A tryptophan on a beta strand, with acidic and nonpolar side chains around it, marks this site on the target, a Methanocella protein containing a proteinase inhibitor I42 (chagasin) domain.

Target sequence: MTCRNGATYYKNFYATVLWMRATFTDNGKHIGLSLRDVLEVRLPESQVSGYMWSLVEGSCPCLRFIEDIYVEKGPAKYNGLGERYWLFTAAGTGECELIFNLIRPWSKPSPEFILHVTVE

Starting nanobody: EVQLVESGGGLVQPGGSLRLSCAASGFLLLLSTMSWVRQAPGKGLEWIGRILFNGWKDYNPSLQSLVTISRDNSKNTLYLQMNSLRAEDTATYYCARNSGTGGSLAYWGQGTTVTVSS

The predicted pose of the binder on its target:
């Protein structure tokens, strides 16, 4: 069996899949991925205070959204403090901005976390 | 199509051990958050624990010392190891996949029944 994408004479060539993680401190940074790489984004979320994150649908068409999940953190479980995790795969080549709105109880949602993504 | 098939249930003596399997098809476990849930006869659903898509595990505190969740991504199979089983662990055990949005459990298997009796 020969590998696709830049096919060679060598059989059983496998591309390495990178699992890239971004956290809140990566806001505004550039992320470079290859096709099929995985991007995990972790953002702090306080369900007690009503601070939540919302993915701007379609902001980065090079990535395919897979799943989000909330994980409680800290010493007092069930206190509404935690992180939300988003999982994406790089599904198309190009460049885009992955944008998340911060939702606050008394404000309009606003784009407060942005990653500049390149997929090669 | 998404399918989940549990197996490995049966009759076991108190103090014994059992490993349940959940064979997944139609999606990759590697990219999924999966849960184990059980229902004792005449009781409601009890969440056992989960393995997140990044491999982290989170357990019901009351069961944490008795259970271990693992997966074999090459076989696309989720496992639940149970030890020191008690009569109260008699239940139907289900694996379930987290939905893509909001964290609810969307796809469930048919379940496998564990009976703990001497």
């Amino acid at each position: 069996m020969t590998c696709r994408n830049g096919a060679t004479y060598y059989k059983n060539f496998y591309a390495t899949v990178l699992w890239m993680r971004a956290t809140f401190t990566d806001n505004g940074k550039h992320i470079g991925l290859s096709l099929r790489d995985v991007l995990e984004v972790r953002l702090p979320e306080s369900q007690v205070s009503g601070y939540m994150w919302s993915l701007v649908e379609g902001s980065c068409p090079c990535l395919r959204f897979i799943e989000d999940i909330y994980v409680e953190k800290g010493p007092a479980k069930y206190n509404g403090l935690g992180e939300r995790y988003w999982l994406f795969t790089a599904a198309g080549t190009g460049e885009c901005e992955l944008i998340f709105n911060l939702i606050r109880p008394w404000s309009k949602p606003s784009p407060e976390f942005i990653l500049h993504v390149t997929v090669e | 199509e998404v399918q989940l098939v549990e197996s490995g249930g049966g009759l076991v003596q108190p103090g014994g051990s059992l490993r349940l399997s959940c064979a997944a098809s139609g999606f990759l476990l590697l990219l999924s958050t999966m849960s184990w849930v059980r229902q004792a006869p005449g009781k409601g659903l009890e969440w056992i624990g989960r393995i997140l898509f990044n491999g982290w595990k989170d357990y019901n505190p009351s069961l944490q010392s008795l259970v271990t969740i693992s997966r074999d991504n090459s076989k696309n199979t989720l496992y639940l190891q149970m030890n020191s089983l008690r009569a109260e662990d008699t239940a139907t055990y289900y694996c379930a996949r987290n939905s893509g949005t909001g964290g609810s459990l969307a796809y469930w298997g048919q379940g496998t029944t564990v009976t703990v009796s001497s």

Structures and outcomes alike are computed here, with nothing measured in a lab. Numbering runs sequentially along each chain, not by an antibody scheme. Every mutation is in the nanobody, and each variant is built on and compared with the current lead, initially the starting sequence.

What's the verdict on N to F at position 54?

Prediction: Unfavourable, with far weaker binding. N54 in CDR2 rests against target Y85, and the variant has no reliable placement. The ring may be too bulky here.

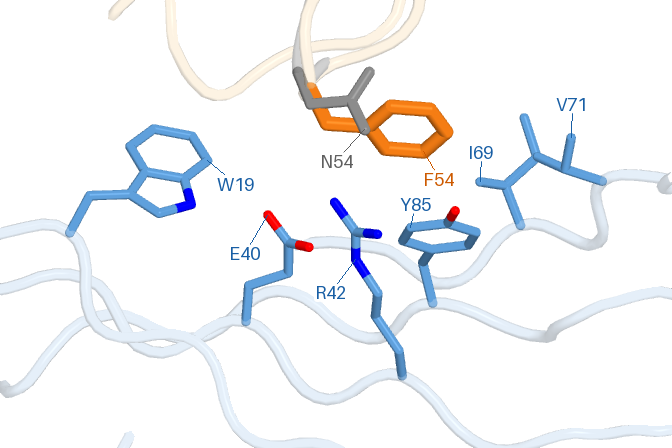
N to F at position 54, old side chain gray and new orange, with target W19, E40 and Y85 among the blue residues. Each close-up shows one of several predicted models, with close polar atoms joined by dashes; the text follows the consensus of the predictions, so the two can differ.

Can you tell me if N to R at position 98 plus G to H at position 100 compromises binding?

Prediction: Yes, severely. In CDR3, N98 hydrogen-bonds to target E67, and G100 pairs backbone to backbone with target D68. No convincing complex emerges afterwards, and the pair cannot show which mutation is responsible.

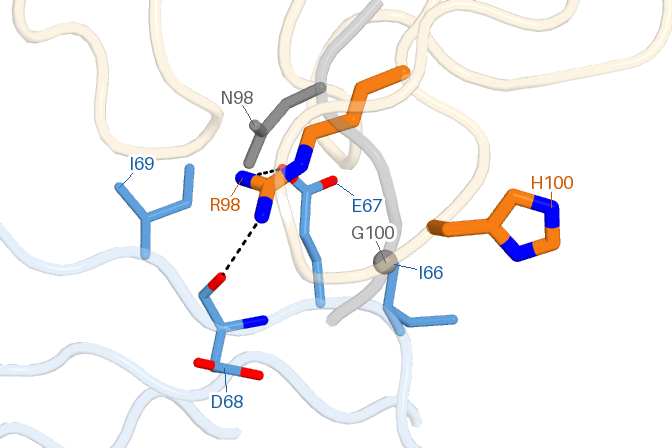
N to R at position 98 and G to H at position 100, with target E67 and D68.

Is binding worse or better with T to H at position 33?

Prediction: Far worse. T33 in CDR1 hydrogen-bonds to target E67 through backbone and side chain, and touches target I69. Docking becomes uncertain, perhaps because histidine cannot copy that compact arrangement.

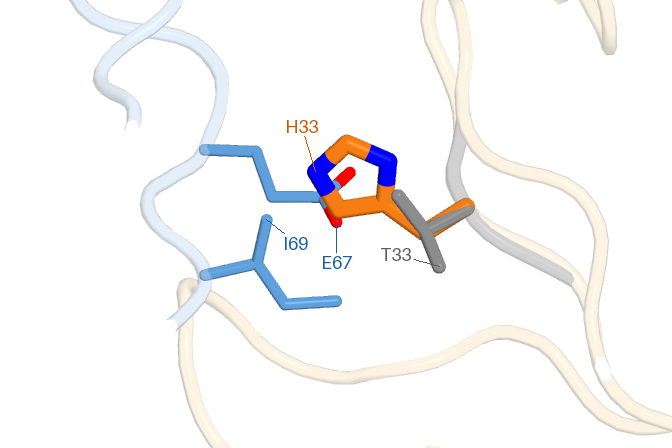
T to H at position 33, overlaid on the earlier pose, with target E67 and I69.

How's binding affected by L to W at position 52?

Prediction: Very negatively. L52 in CDR2 lies against target I69. The variant finds no dependable fit, suggesting too little room for tryptophan.

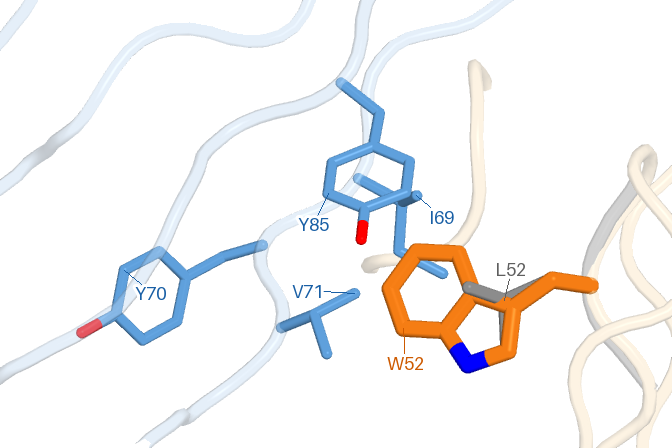
L to W at position 52, overlaid on the earlier pose, with target I69 and Y85.

Would you estimate that G to R at position 103 strengthens, weakens or preserves binding?

Prediction: Weakens, by this estimate. G103 in CDR3 only grazes target D68, and the variant's placement is uncertain, so the contacts don't explain the loss.

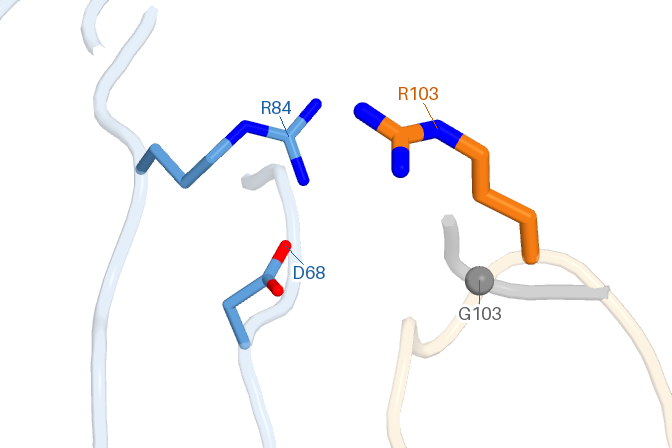
G to R at position 103, with target D68 and R84.

So if I introduce S to L at position 99 and G to P at position 102, does binding go down?

Prediction: Yes, it drops sharply. In CDR3, S99 has no lasting contact and G102 just brushes target D68. The variant docks unreliably; either mutation might distort the loop.

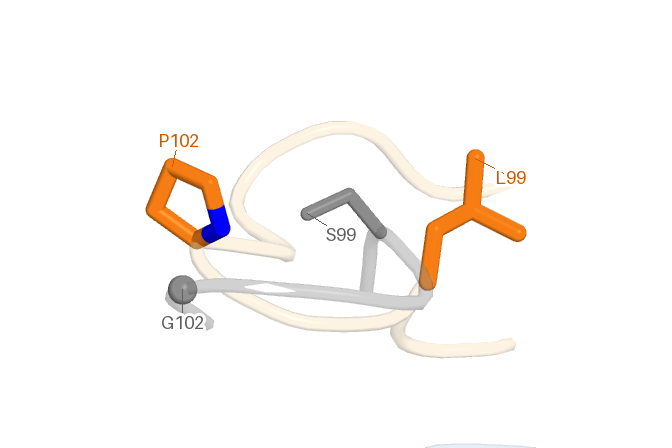
S to L at position 99 and G to P at position 102, with no target residue near enough to draw.

What's the verdict on T to R at position 101?

Prediction: Favourable, with improved binding. T101 in CDR3 hardly reaches target F65 and D68, whereas arginine lies against target F65 and forms a salt bridge with target E57. Length and positive charge probably both help. This becomes the current lead.

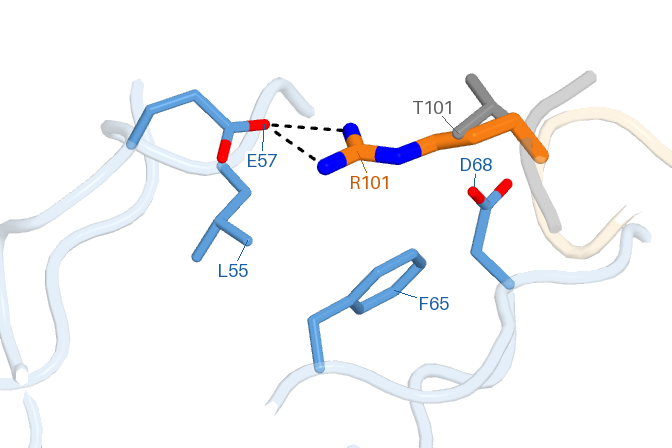
T to R at position 101, with target E57, F65 and D68.

Does F to K at position 53 compromise binding?

Prediction: Yes, badly. F53 in CDR2 nestles among target W19, E40, E67, I69, Y85 and L87. Lysine yields no trustworthy complex; despite the nearby glutamates, charge seems a poor substitute for the ring.

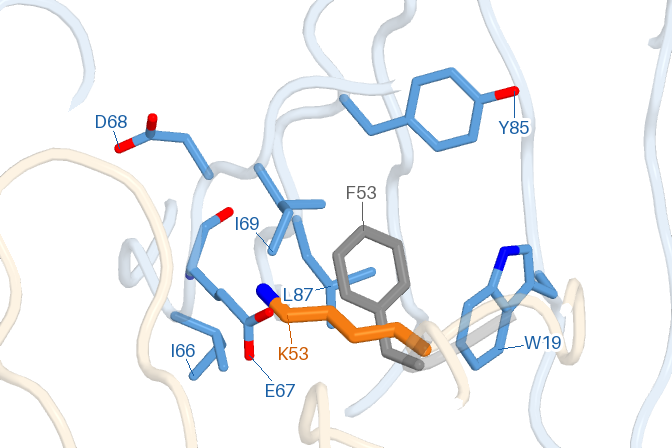
F to K at position 53, overlaid on the earlier pose, with target W19, Y85 and L87.

Is binding worse or better with L to N at position 31 and R to G at position 50?

Prediction: Far worse. L31 in CDR1 contacts target L87 and T89, while R50 in CDR2 leans on target I69 and hydrogen-bonds to the backbone of target Y70. The variant has no clear fit, and either loss could be the cause.

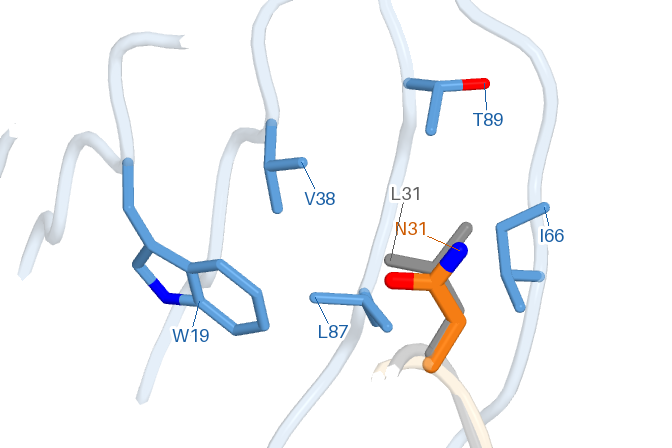
L to N at position 31, overlaid on the earlier pose, with target L87 and T89.

How's binding affected by F to I at position 53?

Prediction: Negatively, by a wide margin. The ring's contacts around target W19, Y85 and L87 give way to an uncertain placement. Being hydrophobic is apparently insufficient without phenylalanine's broad, flat shape.

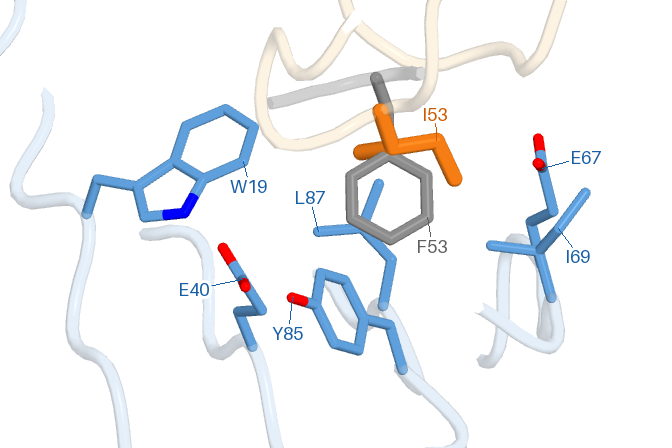
F to I at position 53, overlaid on the earlier pose, with target W19, Y85 and L87.

What's your best estimate for L to Q at position 31: does it strengthen, weaken or preserve binding?

Prediction: Weakens it greatly. Leucine sits against target L87 and T89, and glutamine leaves no reliable complex. Changed alone, this position appears to need a nonpolar side chain.

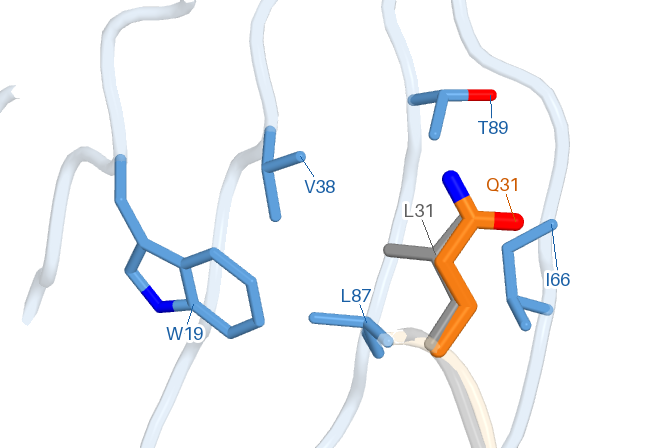
L to Q at position 31, overlaid on the earlier pose, with target L87 and T89.

So if I introduce N to R at position 98 alone, does binding go down?

Prediction: Yes, it drops. Arginine turns the hydrogen bond with target E67 into a salt bridge, bonds to the backbone of target D68 and touches target I69. However, nanobody R50 loses target I69 and Y70, and nanobody G100 loses its backbone pairing. Those losses seem to outweigh the gains.

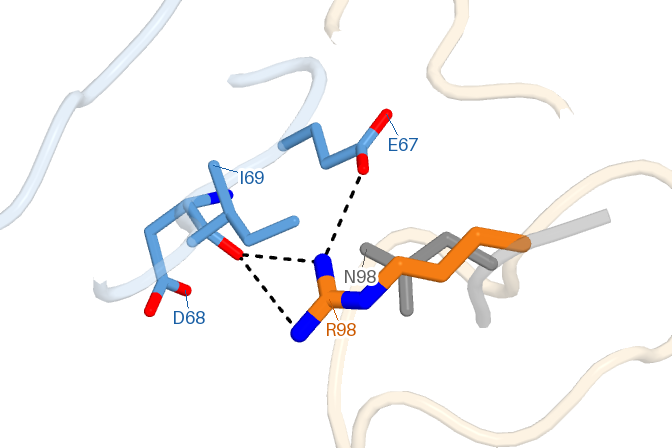
N to R at position 98, with target E67, D68 and I69.

What's the verdict on F to Y at position 53 with W to Y at position 56?

Prediction: Unfavourable, with weaker binding. In CDR2, Y53 gains a hydrogen bond to target E40 but loses target I69, and Y56 gives up tryptophan's contacts with target R42 and Y85. Nanobody L31 and N54 also part from target L87 and Y85, respectively. Neither mutation can be singled out.

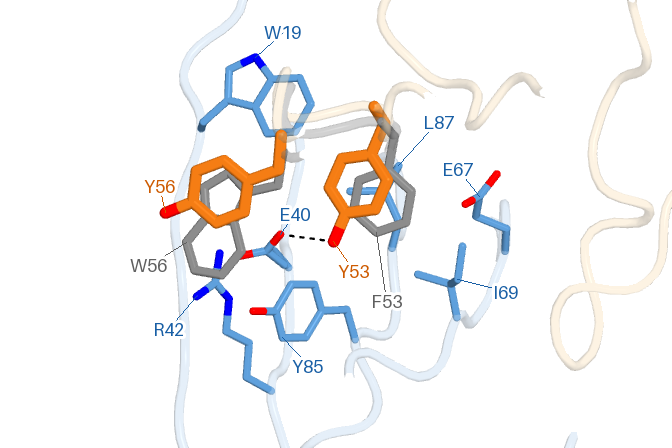
F to Y at position 53 and W to Y at position 56, with target E40, R42 and Y85.

Can you tell me if W to D at position 56 compromises binding?

Prediction: It doesn't; it strengthens it. Tryptophan rests on target R42 and Y85, which aspartate merely skims, and nanobody L30 and N54 lose target W19 and Y85, respectively. The contacts don't explain the gain, though negative charge may suit target R42. This becomes the current lead.

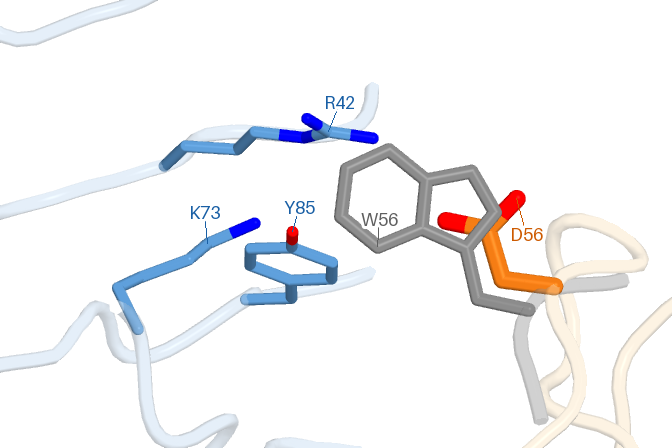
W to D at position 56, with target R42, K73 and Y85.

Is binding worse or better with K to T at position 57 and G to N at position 103?

Prediction: Better. Position 57 in CDR2 has no consistent contact either way. Where glycine hardly met target D68 and I69, N103 settles against target I69 and Y70, hydrogen-bonding to the latter's backbone. Nanobody G102 gains backbone pairing with target D68, while nanobody L52 loses target I69. The contacts point to N103, but no variant isolates it. Both mutations join the current lead.

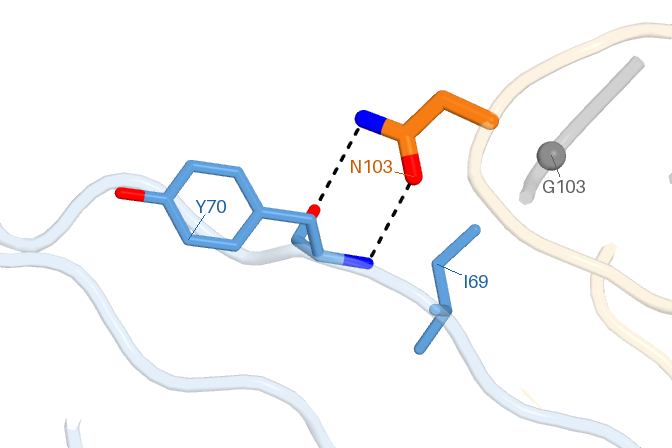
G to N at position 103, with target I69 and Y70.

How's binding affected by L to E at position 28?

Prediction: It isn't, really. L28 in CDR1 touches target loop residues F13 and Y14, while glutamate finds no stable partner, and nanobody L31 trades target F13 for target W19. The loop contact seems dispensable. The mutation is not kept.

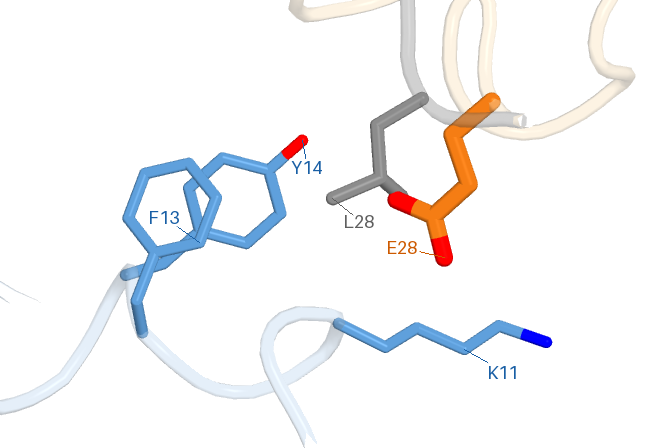
L to E at position 28, with target K11, F13 and Y14.

Which design comes out best?

It carries R101, D56, T57 and N103, and is predicted to bind far better than the start, with moderate confidence in its interface. In this model, nanobody D56 forms a salt bridge with target R42, and nanobody N54 hydrogen-bonds to target E40.

Final sequence: EVQLVESGGGLVQPGGSLRLSCAASGFLLLLSTMSWVRQAPGKGLEWIGRILFNGDTDYNPSLQSLVTISRDNSKNTLYLQMNSLRAEDTATYYCARNSGRGNSLAYWGQGTTVTVSS

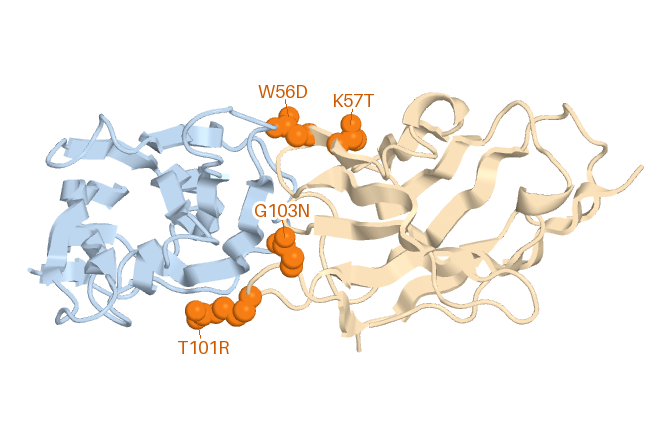
The final complex, target pale blue and nanobody pale orange, with side chains that differ from the start as orange spheres.

What does this target want from a binder?

The predictions favour a nonpolar core, with binder F53 against target W19, Y85 and L87, and binder L31 beside target L87 and T89. Along the target strand from E67 to Y70, they favour compact polar side chains at binder T33, N98 and probably N103, with backbone pairing from binder G100 and G102. They also favour complementary charges: binder R101 for target E57, and binder D56 for target R42.

On the binder, they argue against lysine or isoleucine at 53, a polar residue at 31, bulkier rings at 33, 52 or 54, and arginine at 98 or 103. An added salt bridge appears to help when the neighbouring hydrogen bonds survive.